# A Nanobody Against an Acidic Helix

A glutamate projects from a helix of the molybdopterin synthase sulfur carrier subunit of *Amphibalanus amphitrite*, and the side chains of a nanobody (VHH) gather around it. All structures and binding outcomes described here are computed predictions, not measurements.

Target sequence: MPAAADVTLLLFAKARELVGSPQVSVSVPTECSGAELRELLVQTYPQLATLQGTFILAVNQRYLEADESVTIRRGDEVAVIPPISGADPNRDLGRSGHRSRAADAAVDP

Starting nanobody: QVQLVESGGGLVQAEGSLRLSCLVSGDIPSAYLLGWYRQAPGKQREFVARITASGDTTYADSVRGRFTISKDNSKKTLYLQMGSLQPEDTAVYYCRLLSAASYWGQGTQVTVSS

Backbone model:
């Protein structure tokens, strides 16, 4: 049975500028991976395409990894956090073997 | 609402090939991911491959180079071409459409004999 959750999408820095709001209400799947959520959000808000691959997602103030599965509930907050000044957010996570190259090749639901 | 119906599963010998199909019907949203997942006996369901609405593909490491995901928008059909099959590919294969909601097919059994 399909399920969706209405959440608050919090948009920071460049993401806020591109979408034109600090937050919007959006329906997202209740179960997905970080990579799936990222891809869905960019399809929903095409303005974010220039940041695709560089912004970090957080759900309720916890960073969400690309290969991590998450359960999202109604009323949750999903944050779109772009890097500061060209920093690659995935680079800080490369030590666990999942970062820039692993994220593209080993995306998990 | 969306409905997904898989077909094409069966019994095949190692090194063989199968092509799975998934017919997608109903009100398909403009933003979605279509994908294949599999569940072997005693294991958790795992990601195999997915394709975006625009056609970008992603594969699990275990199948990269052996499996090819594709879709035909005019037929509303998702495909998984599976080559060089091994016994460890034995599983129930599920089609999934992910959008604001998640939809799953009922699955099709793939059995690879040694």
């Amino acid at each position: 049975m399909p399920a969706a959750a209405d959440v608050t999408l919090l948009l920071f820095a460049k993401a806020r500028e591109l979408v034109g709001s600090p937050q919007v209400s959006v329906s997202v799947p209740t179960e997905c991976s970080g990579a799936e959520l990222r891809e869905l959000l960019v399809q929903t808000y095409p303005q974010l395409a220039t940041l695709q691959g560089t912004f970090i997602l957080a759900v309720n103030q916890r960073y969400l990894e690309a290969d991590e599965s998450v359960t999202i509930r109604r009323g949750d907050e999903v944050a779109v956090i772009p890097p500061i000044s060209g920093a690659d957010p995935n680079r800080d996570l490369g030590r666990s073997g999942h970062r820039s190259r692993a994220a593209d090749a080993a995306v998990d639901p | 609402q969306v409905q997904l119906v898989e077909s094409g599963g069966g019994l095949v010998q190692a090194e063989g090939s199968l092509r799975l199909s998934c017919l997608v019907s109903g009100d398909i949203p403009s933003a979605y991911l279509l994908g294949w997942y599999r569940q072997a006996p005693g294991k958790q369901r795992e990601f195999v491959a997915r394709i975006t609405a625009s056609g970008d593909t992603t594969y699990a490491d275990s199948v990269r180079g052996r499996f090819t995901i594709s879709k035909d928008n005019s037929k509303k059909t998702l495909y998984l071409q599976m080559g060089s099959l091994q016994p460890e590919d034995t599983a129930v294969y599920y089609c999934r459409l992910l959008s604001a909601a998640s939809y799953w097919g009922q699955g099709t059994q793939v059995t690879v004999s040694s």

Numbering runs sequentially along each chain, without an antibody scheme. The glutamate, target E36, forms a salt bridge with binder R96 and a hydrogen bond with binder Y37, while binder L33 and L98 rest against it and target L40. Farther along the helix, target E39 pairs with binder R50, and target Q43 meets CDR1.

Each mutant is made from, and compared with, the best nanobody so far, called the reference.

## CDR3 and the target's N-terminus

Should S102R be adopted, the target is predicted to be held far more weakly. In the reference, binder S102 only grazes target P2 and A3. Arginine is much longer and positively charged, but the mutant has no reliable pose, so contacts cannot explain the loss. The change is set aside.

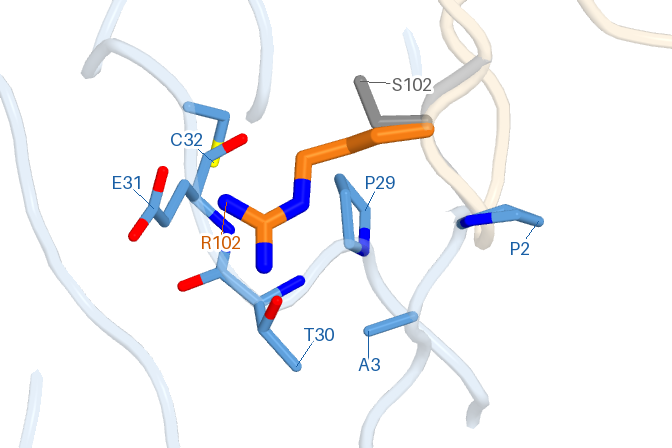
S102R overlaid on the earlier pose near target P2, A3 and E31, with the old side chain gray, the new one orange and target residues blue. These views use one predicted model apiece and draw its polar contacts as dashes; some don't hold up in repeat predictions, and the text doesn't count them.

Mutant A101E shows enhanced predicted binding and becomes the reference. Where the alanine lies against target P2, the glutamate lies against target A3, and binder Y103 loses its own contact with P2. No salt bridge appears, and this small rearrangement does not readily account for the gain.

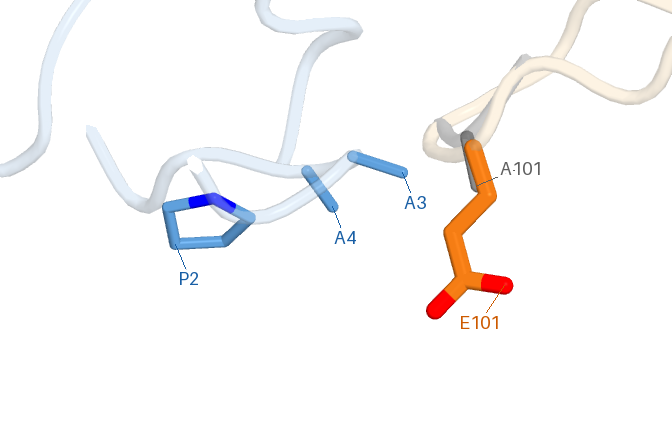
A101E beside target P2, A3 and A4.

## The loops over the helix face

For the L33F variant, the computed verdict is strongly detrimental. Binder L33, in CDR1, sits among target E36, E39 and L40, where the glutamates' methylene groups and the leucine offer a nonpolar surface. With phenylalanine, no convincing complex emerges, which suggests that the site has little room for a rigid ring.

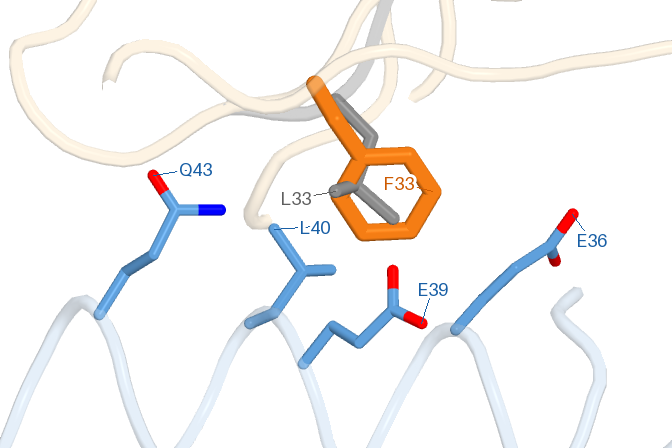
L33F overlaid on the earlier pose, with target E36, E39, L40 and Q43.

With T58F, L98V and S99D together, predicted binding goes down sharply. Binder L98 spans target P29, E36 and L40, whereas binder T58 and S99 only brush the surface. The mutant cannot be placed reliably. Valine may fall short of leucine's reach, and aspartate brings negative charge toward an acidic site, but no single change can be blamed.

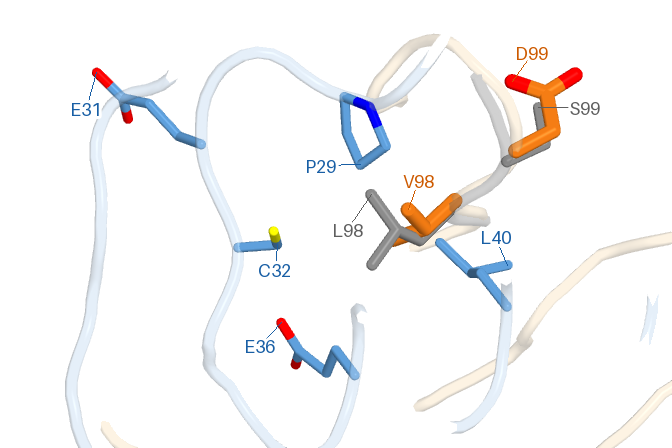
L98V and S99D overlaid on the earlier pose near target P29, E36 and L40.

A binder carrying R96Y and S102T is expected to bind far more weakly than the reference. Binder R96 pairs with target E36 and donates a hydrogen bond to the backbone of target E31, while binder S102 now has no lasting contact. Losing the positive charge is a plausible cause, although the changes come together and the mutant's pose is uncertain.

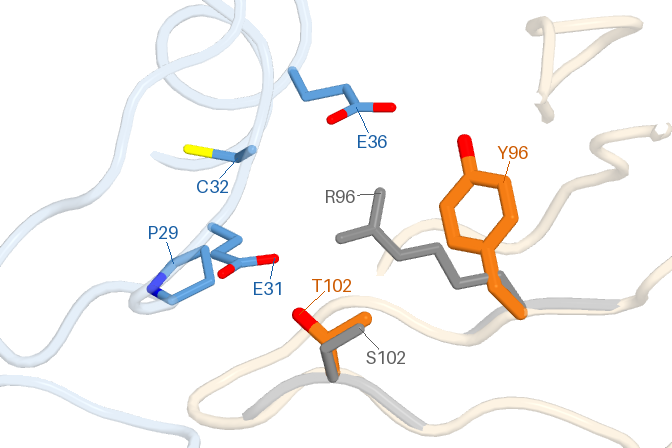
R96Y and S102T overlaid on the earlier pose near target E31 and E36.

Should A31P, A53S and E101A be adopted, the modelled hold on the target becomes far weaker. Binder A31 leans on target Q43, binder A53 skims the same residue, and binder E101 touches target A3. The mutant yields no dependable pose. Proline may constrain CDR1, and E101A undoes an earlier gain, but the three effects cannot be separated.

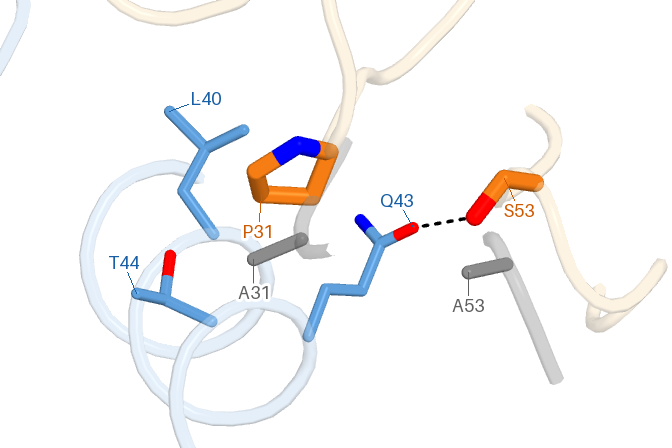
A31P and A53S with target L40, Q43 and T44.

Mutant S99N has greatly diminished predicted binding. Binder S99, in CDR3, makes only glancing contact with target P29 and L40, yet replacing it leaves no credible complex. The larger amide may crowd this nonpolar patch, or serine may help shape the loop. The reference still carries A101E alone.

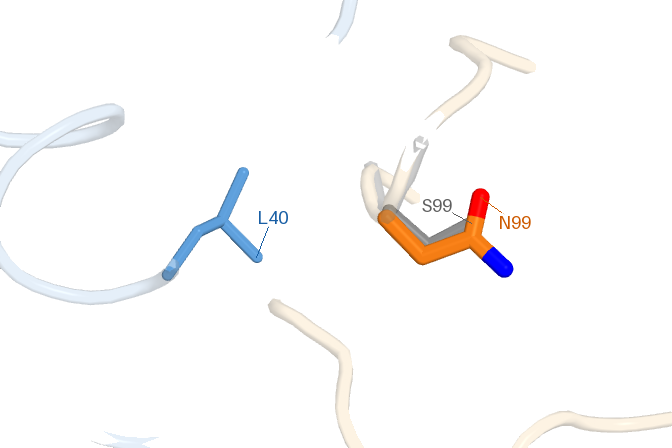
S99N overlaid on the earlier pose beside target L40.

The computed verdict on the L33I variant is detrimental. Isoleucine touches target E36, E39 and L40 just as leucine does, and binder T52 even gains a contact with E39. Since the partners are the same, shape is the likelier explanation: a side chain branched next to the backbone may fit less comfortably. Leucine stays.

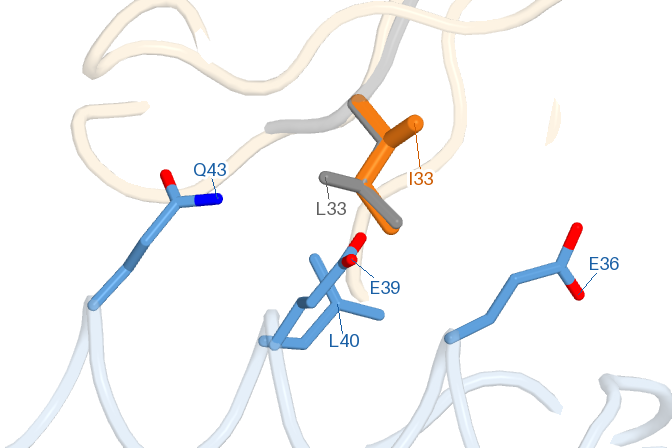
L33I among target E36, E39, L40 and Q43.

## CDR2 and the charged residues of CDR3

With S54G and S102R, predicted binding goes up, and this mutant becomes the reference. Binder position 54 has no persistent target contact before or after. R102, unlike the serine it replaces, lies against target E31, forms a salt bridge with its side chain and hydrogen-bonds to its backbone. Binder R96 gives up its own bond to that backbone.

Arginine suits this acidic strand residue, yet S102R alone fares very poorly in the starting design. Its value apparently depends on A101E, S54G or both, so the gain belongs to the pair of changes in this background.

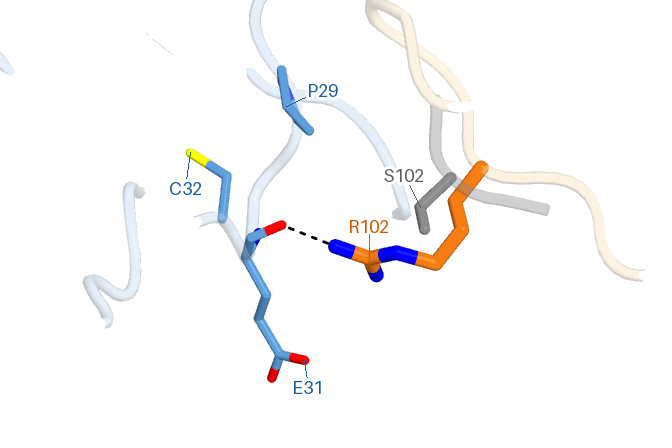
S102R with target P29, E31 and C32.

The D56S binder is expected to bind about as strongly as the reference. Neither aspartate nor serine at this CDR2 position stays in contact with the target, so the charge removed is probably too remote to matter much. The reference is unchanged.

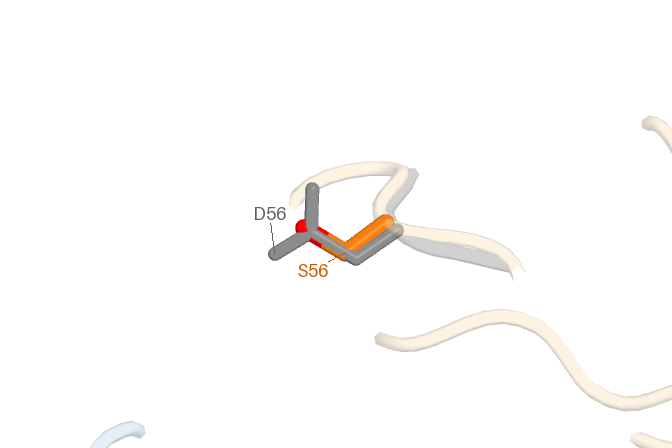
D56S, with no target residue near enough to be drawn.

Should R96D be adopted, the target is predicted to be held more weakly. The arginine's salt bridge to target E36 disappears, and aspartate finds no regular partner. Binder R102 picks up a bridge to E36 but loses its packing and backbone hydrogen bond at target E31. One arginine seems to cover the two glutamates imperfectly, and the new carboxylate may also repel E36.

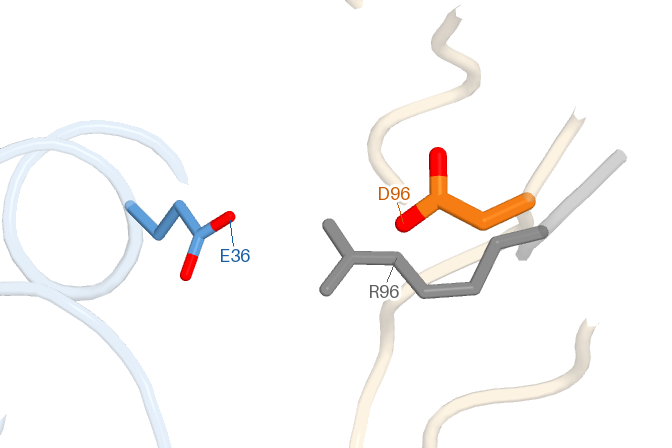
R96D beside target E36.

## The borders of the helix face

In mutant Y32R, predicted binding is diminished. This CDR1 position keeps its backbone hydrogen bond to target Q43. Elsewhere, binder A31 and T52 gain contacts with target T44 and E39 respectively, while binder R102 no longer rests against target E31. Tyrosine may support the loop's conformation, although the contacts give no clear cause.

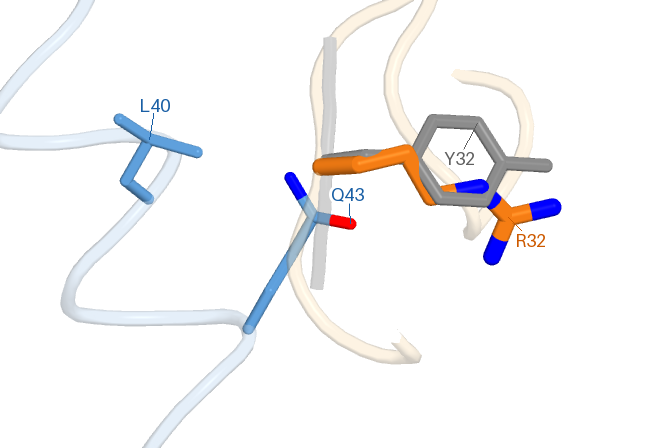
Y32R near target L40 and Q43.

The S99L variant is computed to be severely detrimental. Leucine might seem a natural partner for target P29 and L40, which the serine scarcely reaches, but no trustworthy pose results. Because polar asparagine and nonpolar leucine both fare badly here, size or loop geometry probably matters more than polarity.

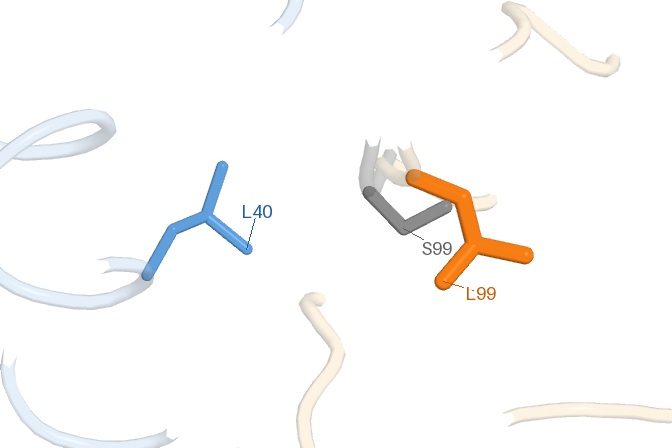
S99L overlaid on the earlier pose beside target L40.

## CDR2, CDR3 and the helix glutamates

With T58K, predicted binding goes down. Threonine lightly touches target E39, whereas lysine engages the end of the target chain, forming a salt bridge with D108 and a hydrogen bond to the backbone of P109. Meanwhile binder L33 loses contact with target L40. Bonds to a presumably mobile tail may be poor compensation for central packing.

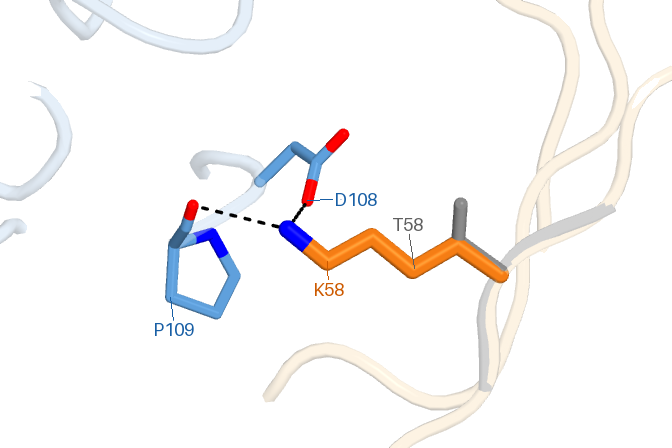
T58K with target D108 and P109, the old binder overlaid on the new pose.

The T58V binder is expected to bind roughly as well as the reference. Valine resembles threonine in shape and makes the same faint contact with target E39, which suggests that the hydroxyl contributes little. T58 is retained.

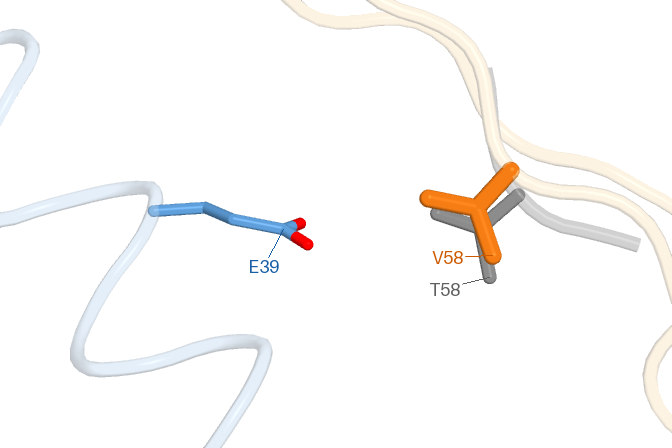
T58V beside target E39.

Should T52N, D56S and Y59I be adopted, the target is predicted to be held more tightly, and all three pass into the reference. Binder T52 only skirts target E39 and Q43, but asparagine hydrogen-bonds to the first and settles against the second. Its amide reaches farther than threonine's hydroxyl and is a good donor for a carboxylate.

Binder positions 56 and 59 make no sustained contact before or after, and D56S alone is neutral. The new contacts offer a plausible explanation, but no mutant separates T52N from Y59I.

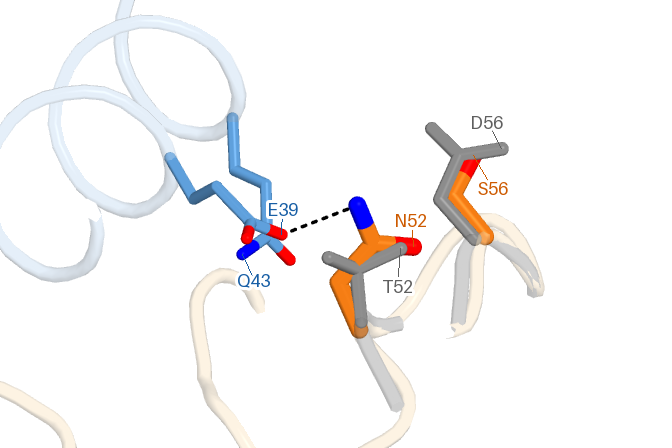
T52N and D56S with target E39 and Q43.

In the mutant combining N52R, R96Y and L98Q, predicted binding is greatly diminished. The changes replace the amide bonded to target E39, remove the charge paired with target E36, and make polar the side chain that covers target P29 and L40. No bound arrangement can be assigned with confidence, and any of the three could contribute.

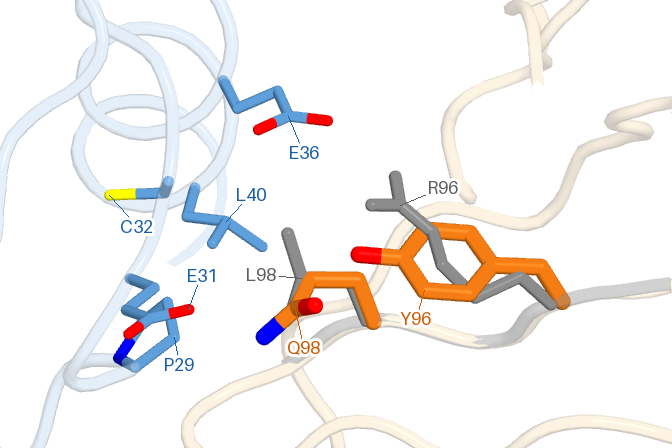
R96Y and L98Q overlaid on the earlier pose near target P29, E36 and L40.

## The whole interface

The best design carries T52N, S54G, D56S, Y59I, A101E and S102R. It is predicted to bind far better than the starting nanobody, and its interface is modelled with confidence.

Final nanobody: QVQLVESGGGLVQAEGSLRLSCLVSGDIPSAYLLGWYRQAPGKQREFVARINAGGSTTIADSVRGRFTISKDNSKKTLYLQMGSLQPEDTAVYYCRLLSAERYWGQGTQVTVSS

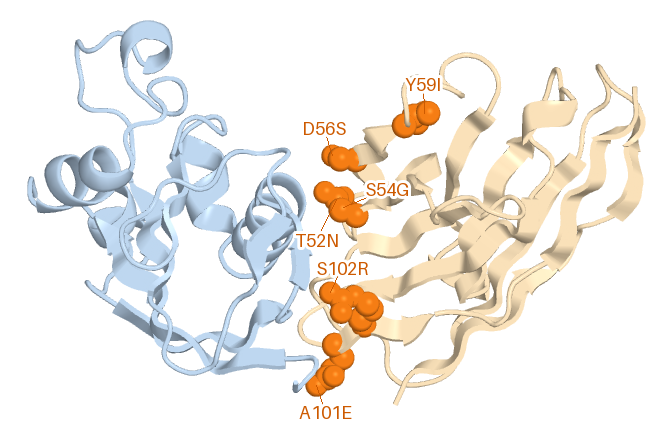
The final complex, with the target pale blue, the binder pale orange and side chains that differ from the start as orange spheres.

The predictions favor a compact nonpolar center surrounded by partners for the target's glutamates. Leucines at binder positions 33 and 98 cover target E36 and L40. Around them, binder R96 and Y37 supply a positive charge and a hydrogen bond to target E36, and binder R50 and N52 do the same for target E39. Target Q43 is met by binder A31 and N52 and by backbone hydrogen bonds involving binder Y32 and A53.

At the edge, binder R102 is favored in the company of E101 and G54. In the final model it keeps only its hydrogen bond to the backbone of target E31, and those two companions make no notable target contact.

The predictions disfavor a ring or β-branching at binder position 33, larger side chains at 99, an acid at 96, and arginine in place of Y32. They also disfavor lysine at 58, despite its new salt bridge. Even on this acidic surface, added positive charge appears useful only where it finds a partner and leaves the existing packing intact.